The target was a four helix bundle protein from Luteitalea.

Target sequence: MSELPRQDLVARARVFSVRLLKVCEGLFRDPGCSRRFVENLAAAGTAIGQNLSEAQSSMSRRQMAQCYRVALRESREARHSLQIVHDLHKGDASEVAWLAGEANEFIAMLVTSVRRLDEPADRDGSLR

Starting nanobody, numbered sequentially along the chain: EVQLQASGGGLVQAGGSLRLSCAASGSILSFRSTAWYRQSPGKERELVAKSRYGLTEYADSVKGRFTISNDAAKNTVDLQMNSLKPEDTAVYYCNAVVLRGTIDSFYYEDVWGQGTQVTVSS

Predicted starting complex, target first:
């Protein structure tokens, strides 16, 4: 097992948001795409980083978990919408695939994070 | 634990085809990437093909001849090898990169399957 260098996930989520919005620009110009659908995708995808950033400044385990639950919900919504974009053969296929992969990784990390924060703290409540 | 099992190797004449398959115990849709590597005697293991969500990368020596694909229904990572050459003779290994951990403490784990021998006779 090898560890990768630590990454700033807020910065990673910002890169995700920028690339997502570039895909959304093309989708807004596509008459076959609902404007509301594209607006919802853009909103969900950009909210991931916002909630990860908010979690960094949280004062408690409960507050942090709530931020992660919102980020998780937004990540799942973004992934689902990106799968629809892919199935419709819209947008740059490689960018859509990259975005879906990143959303999937956010989901995986957030699921584990929420689960661990929802477990009872042993004895002393070691989180802030 | 994710486990990988490669199969499909064998002896084939130059110009022939083989399809390698790598069965996974965990969902391949959850992997960061999947790949095939090969190793000839006395040489270092080298990347042959890699895939992440349909984005593929191939060694220059196999471009146009080999195709990596994921089969979600069978939960396998496949390598279709066409126009085989004696220089493709090697032990082929499948690999997956799996994300572990949380937002604050995550890492990527390399998982390897057992090799399967491919021999191409001239």

Every structure and binding outcome here came from computation, not measurement.

## Candidate 1

We begin with Tyr53Phe and Asp104Glu in the binder. Tyr53, in CDR2, lay against target Ala100, Gly101 and Asn104, while Asp104, in CDR3, grazed target Tyr68. Carrying both mutations, the binder was predicted to bind about as well as the start, which remained the running best. Phe53 lost Ala100 and the longer Glu104 hydrogen-bonded to Tyr68, perhaps an even trade.

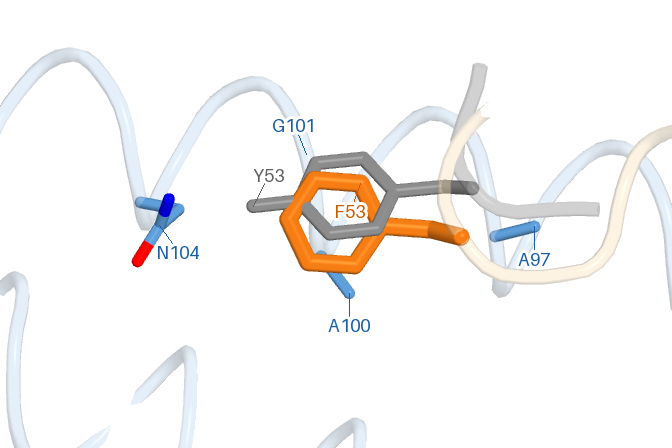
Tyr53Phe beside target Ala100, Gly101 and Asn104, with the old side chain gray, the new orange and the target blue. Throughout, dashed lines are the polar contacts of just the one model drawn; some don't hold up in repeat predictions, and the text doesn't count them.

## Candidate 2

Next came Ser30Met and Ile103Val. Ser30, in CDR1, brushed target Asn104. Ile103, in CDR3, nestled among target Leu9, Tyr68, Met109, Leu110 and Ser113, with a backbone hydrogen bond to Ser113. For this variant, expected binding was stronger, and it became the running best. Valine kept those contacts, Met30 packed against Asn104, and binder Leu29 gained a backbone hydrogen bond there. Firmer CDR1 contact may have helped, though neither mutation was tested alone.

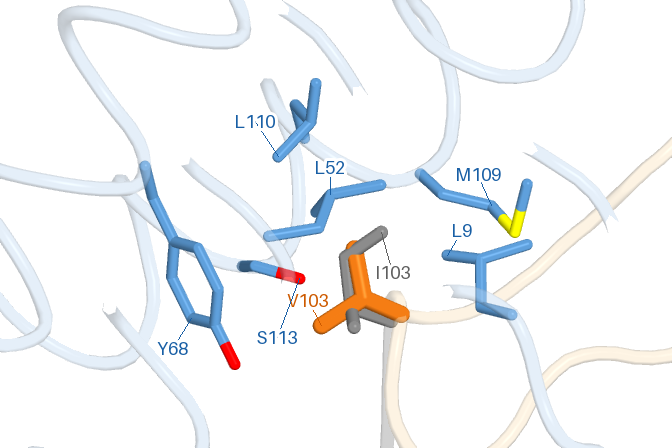
Ile103Val among target Leu9, Tyr68, Met109 and Ser113.

## Candidate 3

Tyr108Ile replaced a CDR3 tyrosine that hydrogen-bonded to target Arg12 and Glu105. Introducing it lowered predicted binding sharply, and no reliable pose emerged. Isoleucine's side chain cannot make those bonds, which this loop arrangement apparently needed.

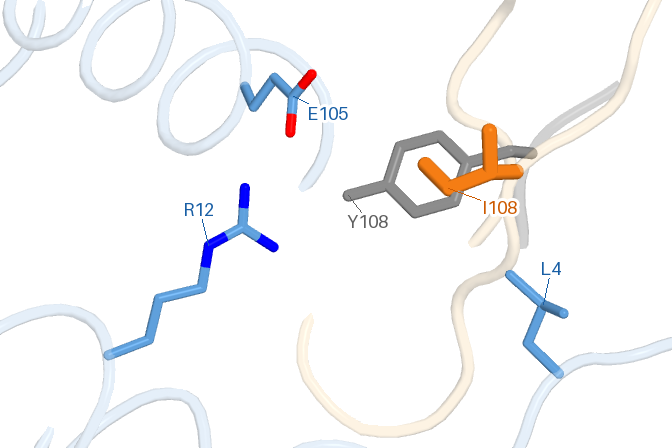
Tyr108Ile near target Leu4, Arg12 and Glu105.

## Candidate 4

Tyr108Trp changed the same partner of target Arg12 and Glu105. With this mutation, computed binding went far down, and the binder's placement was uncertain. Aromaticity alone evidently did not suffice: tryptophan is bulkier and lacks the hydroxyl.

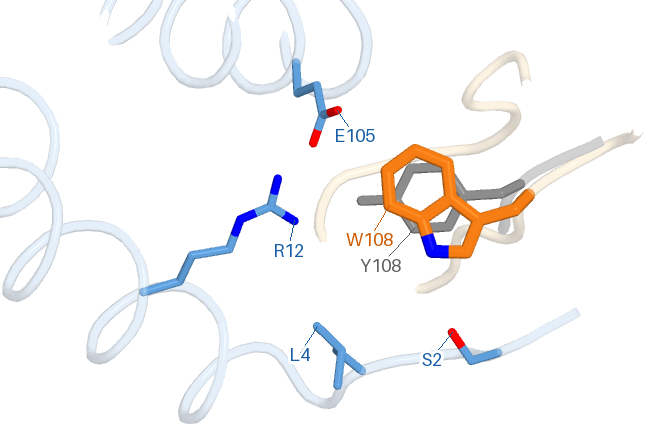
Tyr108Trp near target Arg12 and Glu105.

## Candidate 5

Thr102Val and Tyr107Asn both altered CDR3. Thr102 rested on target Thr112, Ser113 and Arg116, and Tyr107 on target Met1. The predicted effect was unfavorable for binding. Val102 kept its neighbors and binder Met30 reached target Ala108, but Asn107 made no lasting contact. Losing the ring may have been the cost.

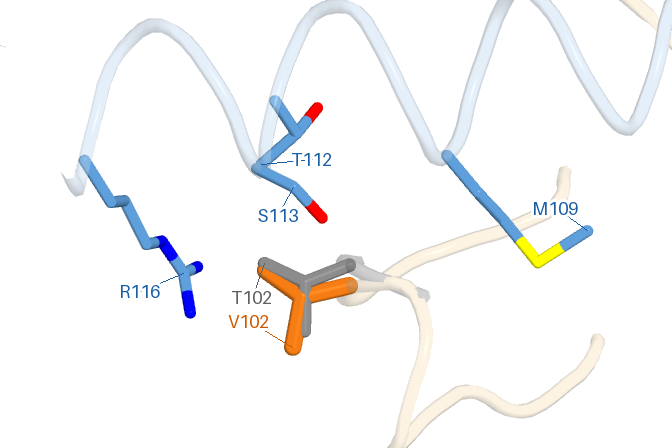
Thr102Val beside target Thr112, Ser113 and Arg116.

## Candidate 6

Ser105Gly and Tyr107Thr changed the binder residues that hydrogen-bonded to target Glu3 and leaned on target Met1, respectively. Swapped into the running best, they greatly impaired modelled binding. No dependable pose remained. Both shrank side chains facing the target's N-terminus, and glycine may also have loosened the loop.

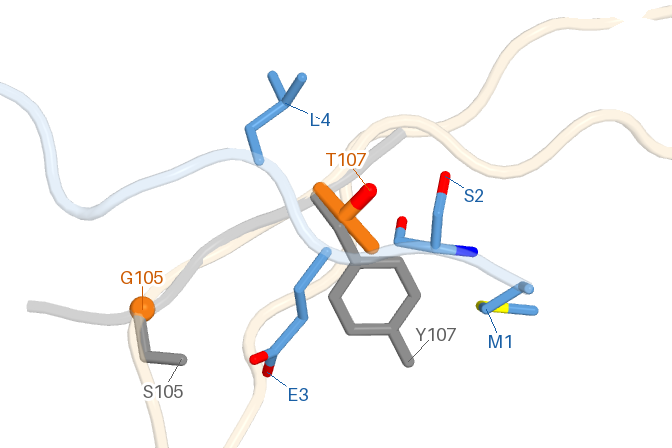
Ser105Gly and Tyr107Thr, laid onto the earlier pose, near target Met1 and Glu3.

## Candidate 7

Phe106Trp enlarged a CDR3 ring that sat on target Met109. Carrying it, the binder improved in predicted binding and became the running best. Trp106 spread across target Gln7, Asp8, Leu9 and Met109, with a backbone hydrogen bond to Gln7, while binder Tyr53 gained packing against target Asn104. The broader ring probably covered this partly hydrophobic patch better.

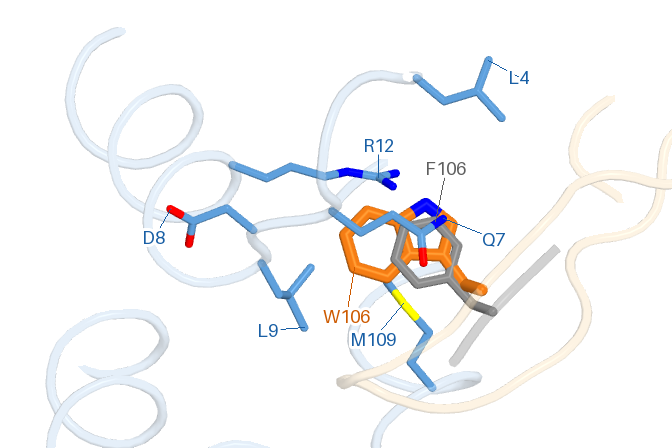
Phe106Trp beside target Gln7, Asp8, Leu9 and Met109.

## Candidate 8

Here CDR3 received Leu99Asp, Thr102Ile and Tyr108Phe. Leu99 had touched target Glu105 and Met109, Thr102 had touched target Arg116, and Tyr108 had bonded to target Arg12 and Glu105. For this variant, expected binding was far weaker, with no trustworthy pose. Placing a negative charge beside Glu105 and removing the tyrosine hydroxyl were both plausible causes.

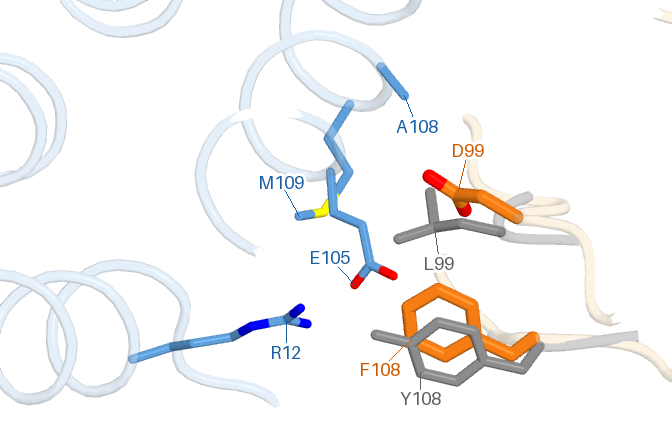
Leu99Asp and Tyr108Phe, laid onto the earlier pose, near target Arg12, Glu105 and Met109.

## Candidate 9

Met30Gln came with Gly101His. Met30 lay on target Asn104, and the binder's Gly101, in CDR3, skimmed target Met109 and Thr112. Introducing the pair lowered predicted binding steeply and left the pose unresolved. Histidine might have crowded the helix, though glutamine's polarity could also have mattered.

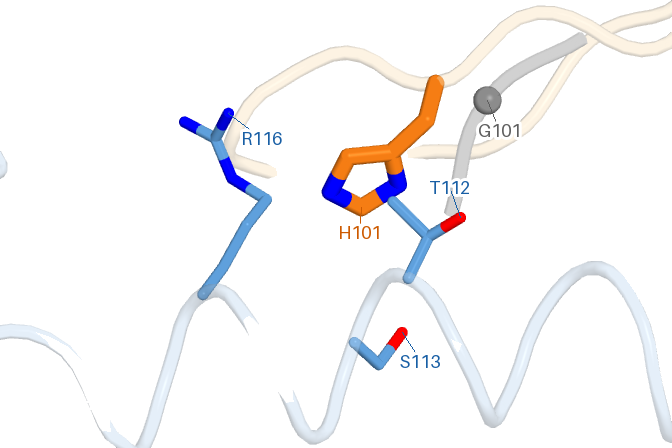
Gly101His near target Thr112, Ser113 and Arg116.

## Candidate 10

Asp104Asn and Ser105Ile altered two CDR3 residues that only grazed target Gln7, with Asp104 also brushing target Tyr68. With these mutations, computed binding fell a long way, and no convincing pose was found. Such faint contacts did not explain the drop.

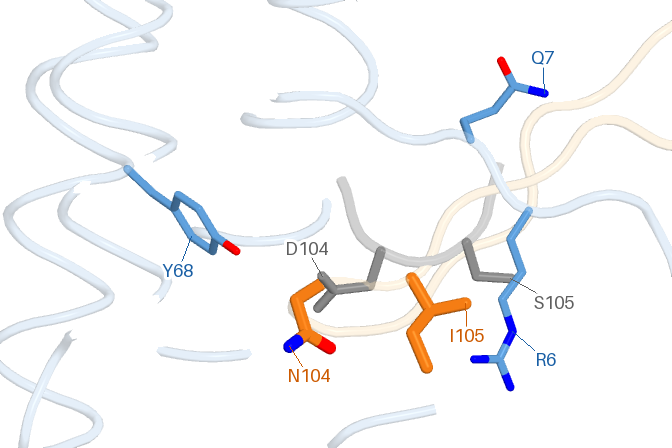
Asp104Asn and Ser105Ile near target Arg6, Gln7 and Tyr68.

## Candidate 11

Trp106Tyr and Tyr108Thr replaced the ring covering target Gln7, Asp8, Leu9 and Met109 and the partner of target Arg12 and Glu105. The predicted effect was highly unfavorable, with no settled pose. Shorter threonine probably could not bridge that charged pair, and the smaller ring at 106 may have added to the loss.

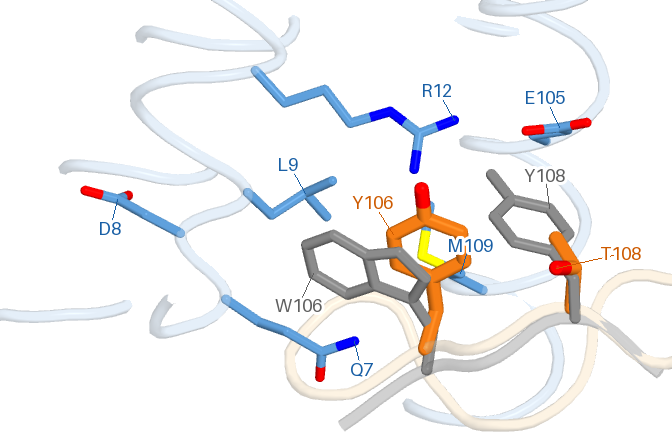
Trp106Tyr and Tyr108Thr, laid onto the earlier pose, near target Gln7, Arg12, Glu105 and Met109.

## Candidate 12

Leu99Phe and Val103Phe put rings where Leu99 met target Glu105 and Met109 and Val103 occupied the patch around target Leu9, Tyr68 and Ser113. Swapped in, they severely impaired modelled binding. The binder docked differently, with Phe99 on target Ala97 and Trp98 and Phe103 around target Arg79, Gln83 and His86. The original site probably lacked room for one or both rings.

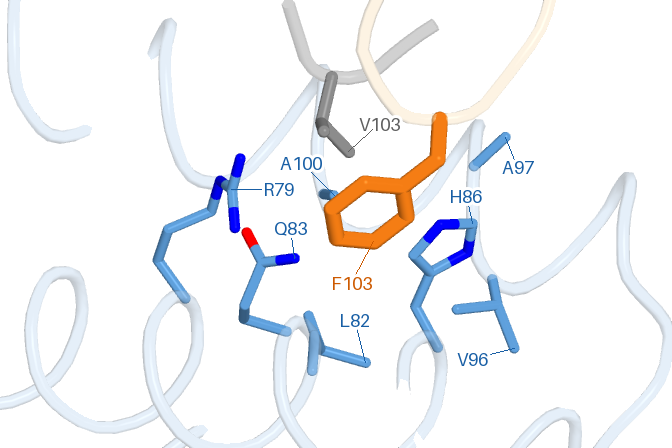
Val103Phe near target Arg79, Gln83 and His86, with the old binder laid onto the new pose.

## Candidate 13

This candidate combined Leu29Ser, Arg32Ile and Trp106Tyr. In CDR1, Leu29's backbone bonded to target Asn104, and Arg32 formed a salt bridge with target Glu105, despite lying near the similarly charged target Arg12. Trp106 covered target Gln7 through Leu9, plus Met109. Carrying all three, the binder was impaired in predicted binding. Ser29 hydrogen-bonded to target Thr112, and Tyr106 to Gln7 and Arg12, but Ile32 merely packed against Glu105. The new bonds perhaps could not repay the lost salt bridge and smaller ring.

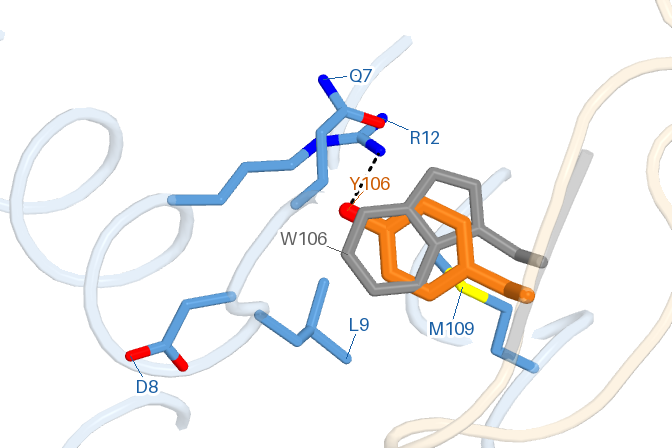
Trp106Tyr beside target Gln7, Leu9, Arg12 and Met109.

## Candidate 14

Next were Tyr53Gln and Leu99Arg. Tyr53 packed against and hydrogen-bonded to target Gly101 and Asn104, while Leu99 touched target Glu105 and Met109. Expected binding was much weaker than the running best's, with no credible pose. Either the flat ring or the compact hydrophobic leucine may have been missed.

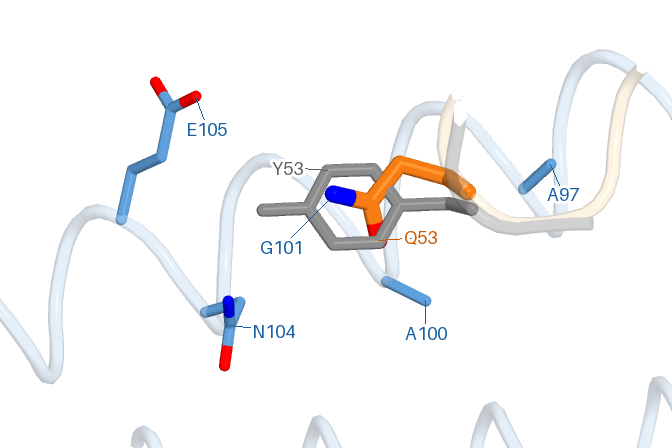
Tyr53Gln, laid onto the earlier pose, near target Ala100, Gly101 and Asn104.

## Candidate 15

Tyr108Ile returned, now alongside Trp106, with Tyr108 still bonded to target Arg12 and Glu105. Introducing it again lowered predicted binding drastically and gave no reliable pose. Tryptophan apparently could not compensate for those bonds.

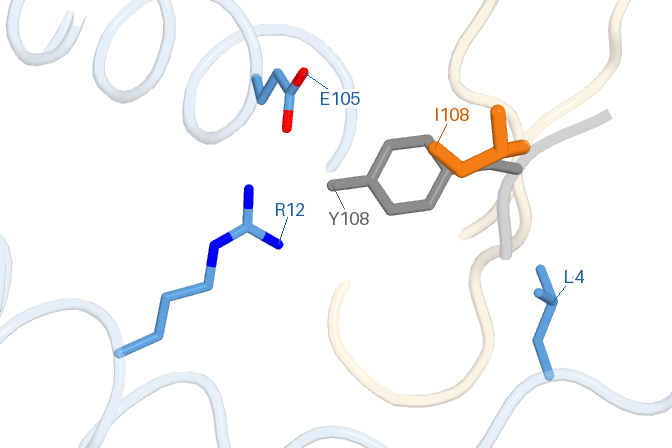
Tyr108Ile near target Leu4, Arg12 and Glu105.

## Candidate 16

Gly54Ile was paired with Asp104Glu. Gly54, in CDR2, had no consistent target contact, and Asp104 skimmed target Gln7 and Tyr68. With these mutations, computed binding went up, giving a new running best. Ile54 reached target His86, Ala97 and Ala100, and Glu104 hydrogen-bonded to Tyr68. Binder Arg32 gained a salt bridge to target Glu102, while binder Leu29 and Leu55 lost contacts. Since Asp104Glu had appeared in a neutral pair, the new hydrophobic packing was a plausible but unisolated cause.

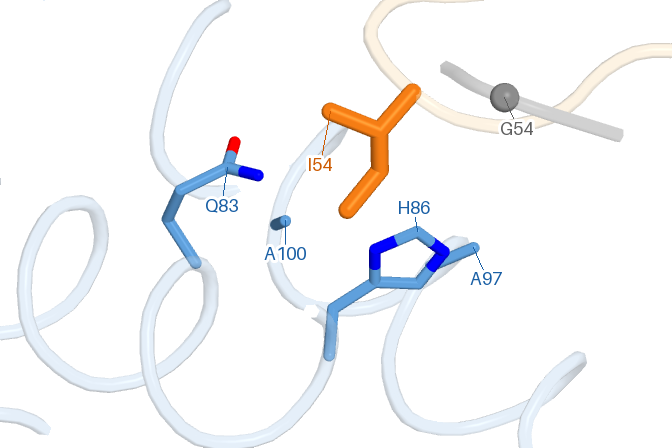
Gly54Ile beside target His86, Ala97 and Ala100.

## Candidate 17

Thr102Phe, Tyr107Phe and Tyr108Ile arrived together. Thr102 lay on target Ser113 and Arg116, Tyr107 had no persistent contact, and Tyr108 bonded to target Arg12 and Glu105. The predicted effect was favorable, and all three were kept. Phe102 rested on Arg116, Phe107 on target Leu4, Pro5 and Arg6, and Ile108 on target Gln7. Binder Val103 left target Leu9 and Tyr68 and reached Leu117, binder Glu104 met target Met64, and binder Ser105 hydrogen-bonded to Arg6. CDR3 seemed to have resettled, which may explain why Ile108, so costly alone, was now tolerated.

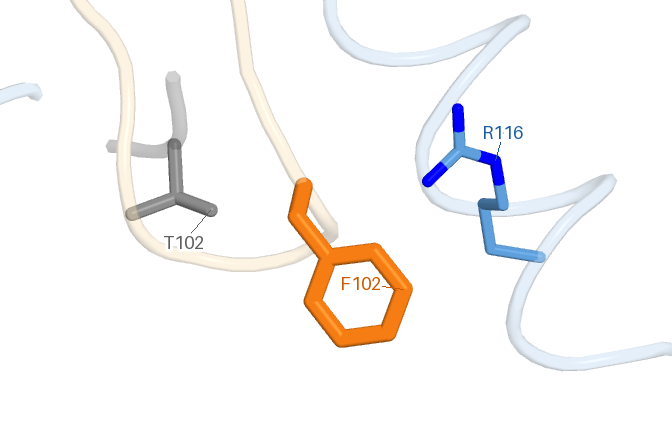
Thr102Phe beside target Arg116, with the old binder laid onto the new pose.

## What the predictions favored

Candidate 17 was the best overall, with a confidently modelled interface and far better predicted binding than the start. It carried Ser30Met, Gly54Ile, Thr102Phe, Ile103Val, Asp104Glu, Phe106Trp, Tyr107Phe and Tyr108Ile.

Final sequence: EVQLQASGGGLVQAGGSLRLSCAASGSILMFRSTAWYRQSPGKERELVAKSRYILTEYADSVKGRFTISNDAAKNTVDLQMNSLKPEDTAVYYCNAVVLRGFVESWFIEDVWGQGTQVTVSS

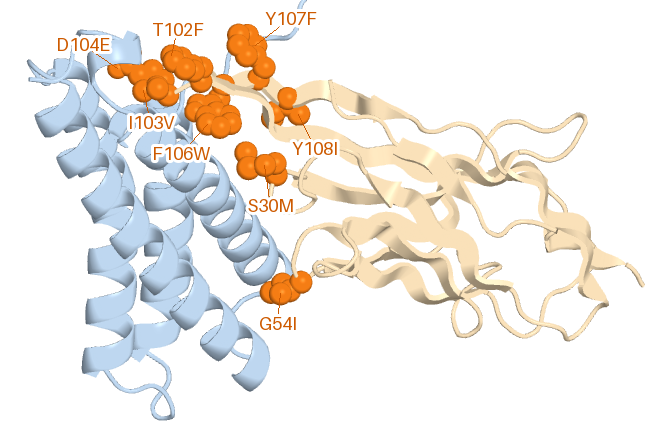
The final complex, with the target pale blue, the binder pale orange and the changed side chains as orange spheres.

So what did this target want? The predictions favored a CDR3 spanning its N-terminal loop and adjacent helical surface. Tryptophan at binder position 106, over target Gln7, Leu9 and Met109, was the only gain isolated by a single mutation. The best design added rings at 102 and 107, against target Arg116 and Leu4 through Arg6, and kept compact hydrophobic residues at 99 and 103, against target Glu105 and Leu117.

Outside CDR3, the favored binder offered Met30 to target Ala108, Tyr53 and Ile54 to the surface around target Ala100, and Arg32 and Arg52 to the acidic patch of target Glu102 and Glu105.

The predictions disfavored variants with charge at binder position 99, rings at both 99 and 103, small polar residues at 107, or isoleucine in place of Arg32, although all came with other mutations. They also argued against replacing Tyr108 alone: giving up its hydrogen bonds was tolerated only when the surrounding loop found other contacts.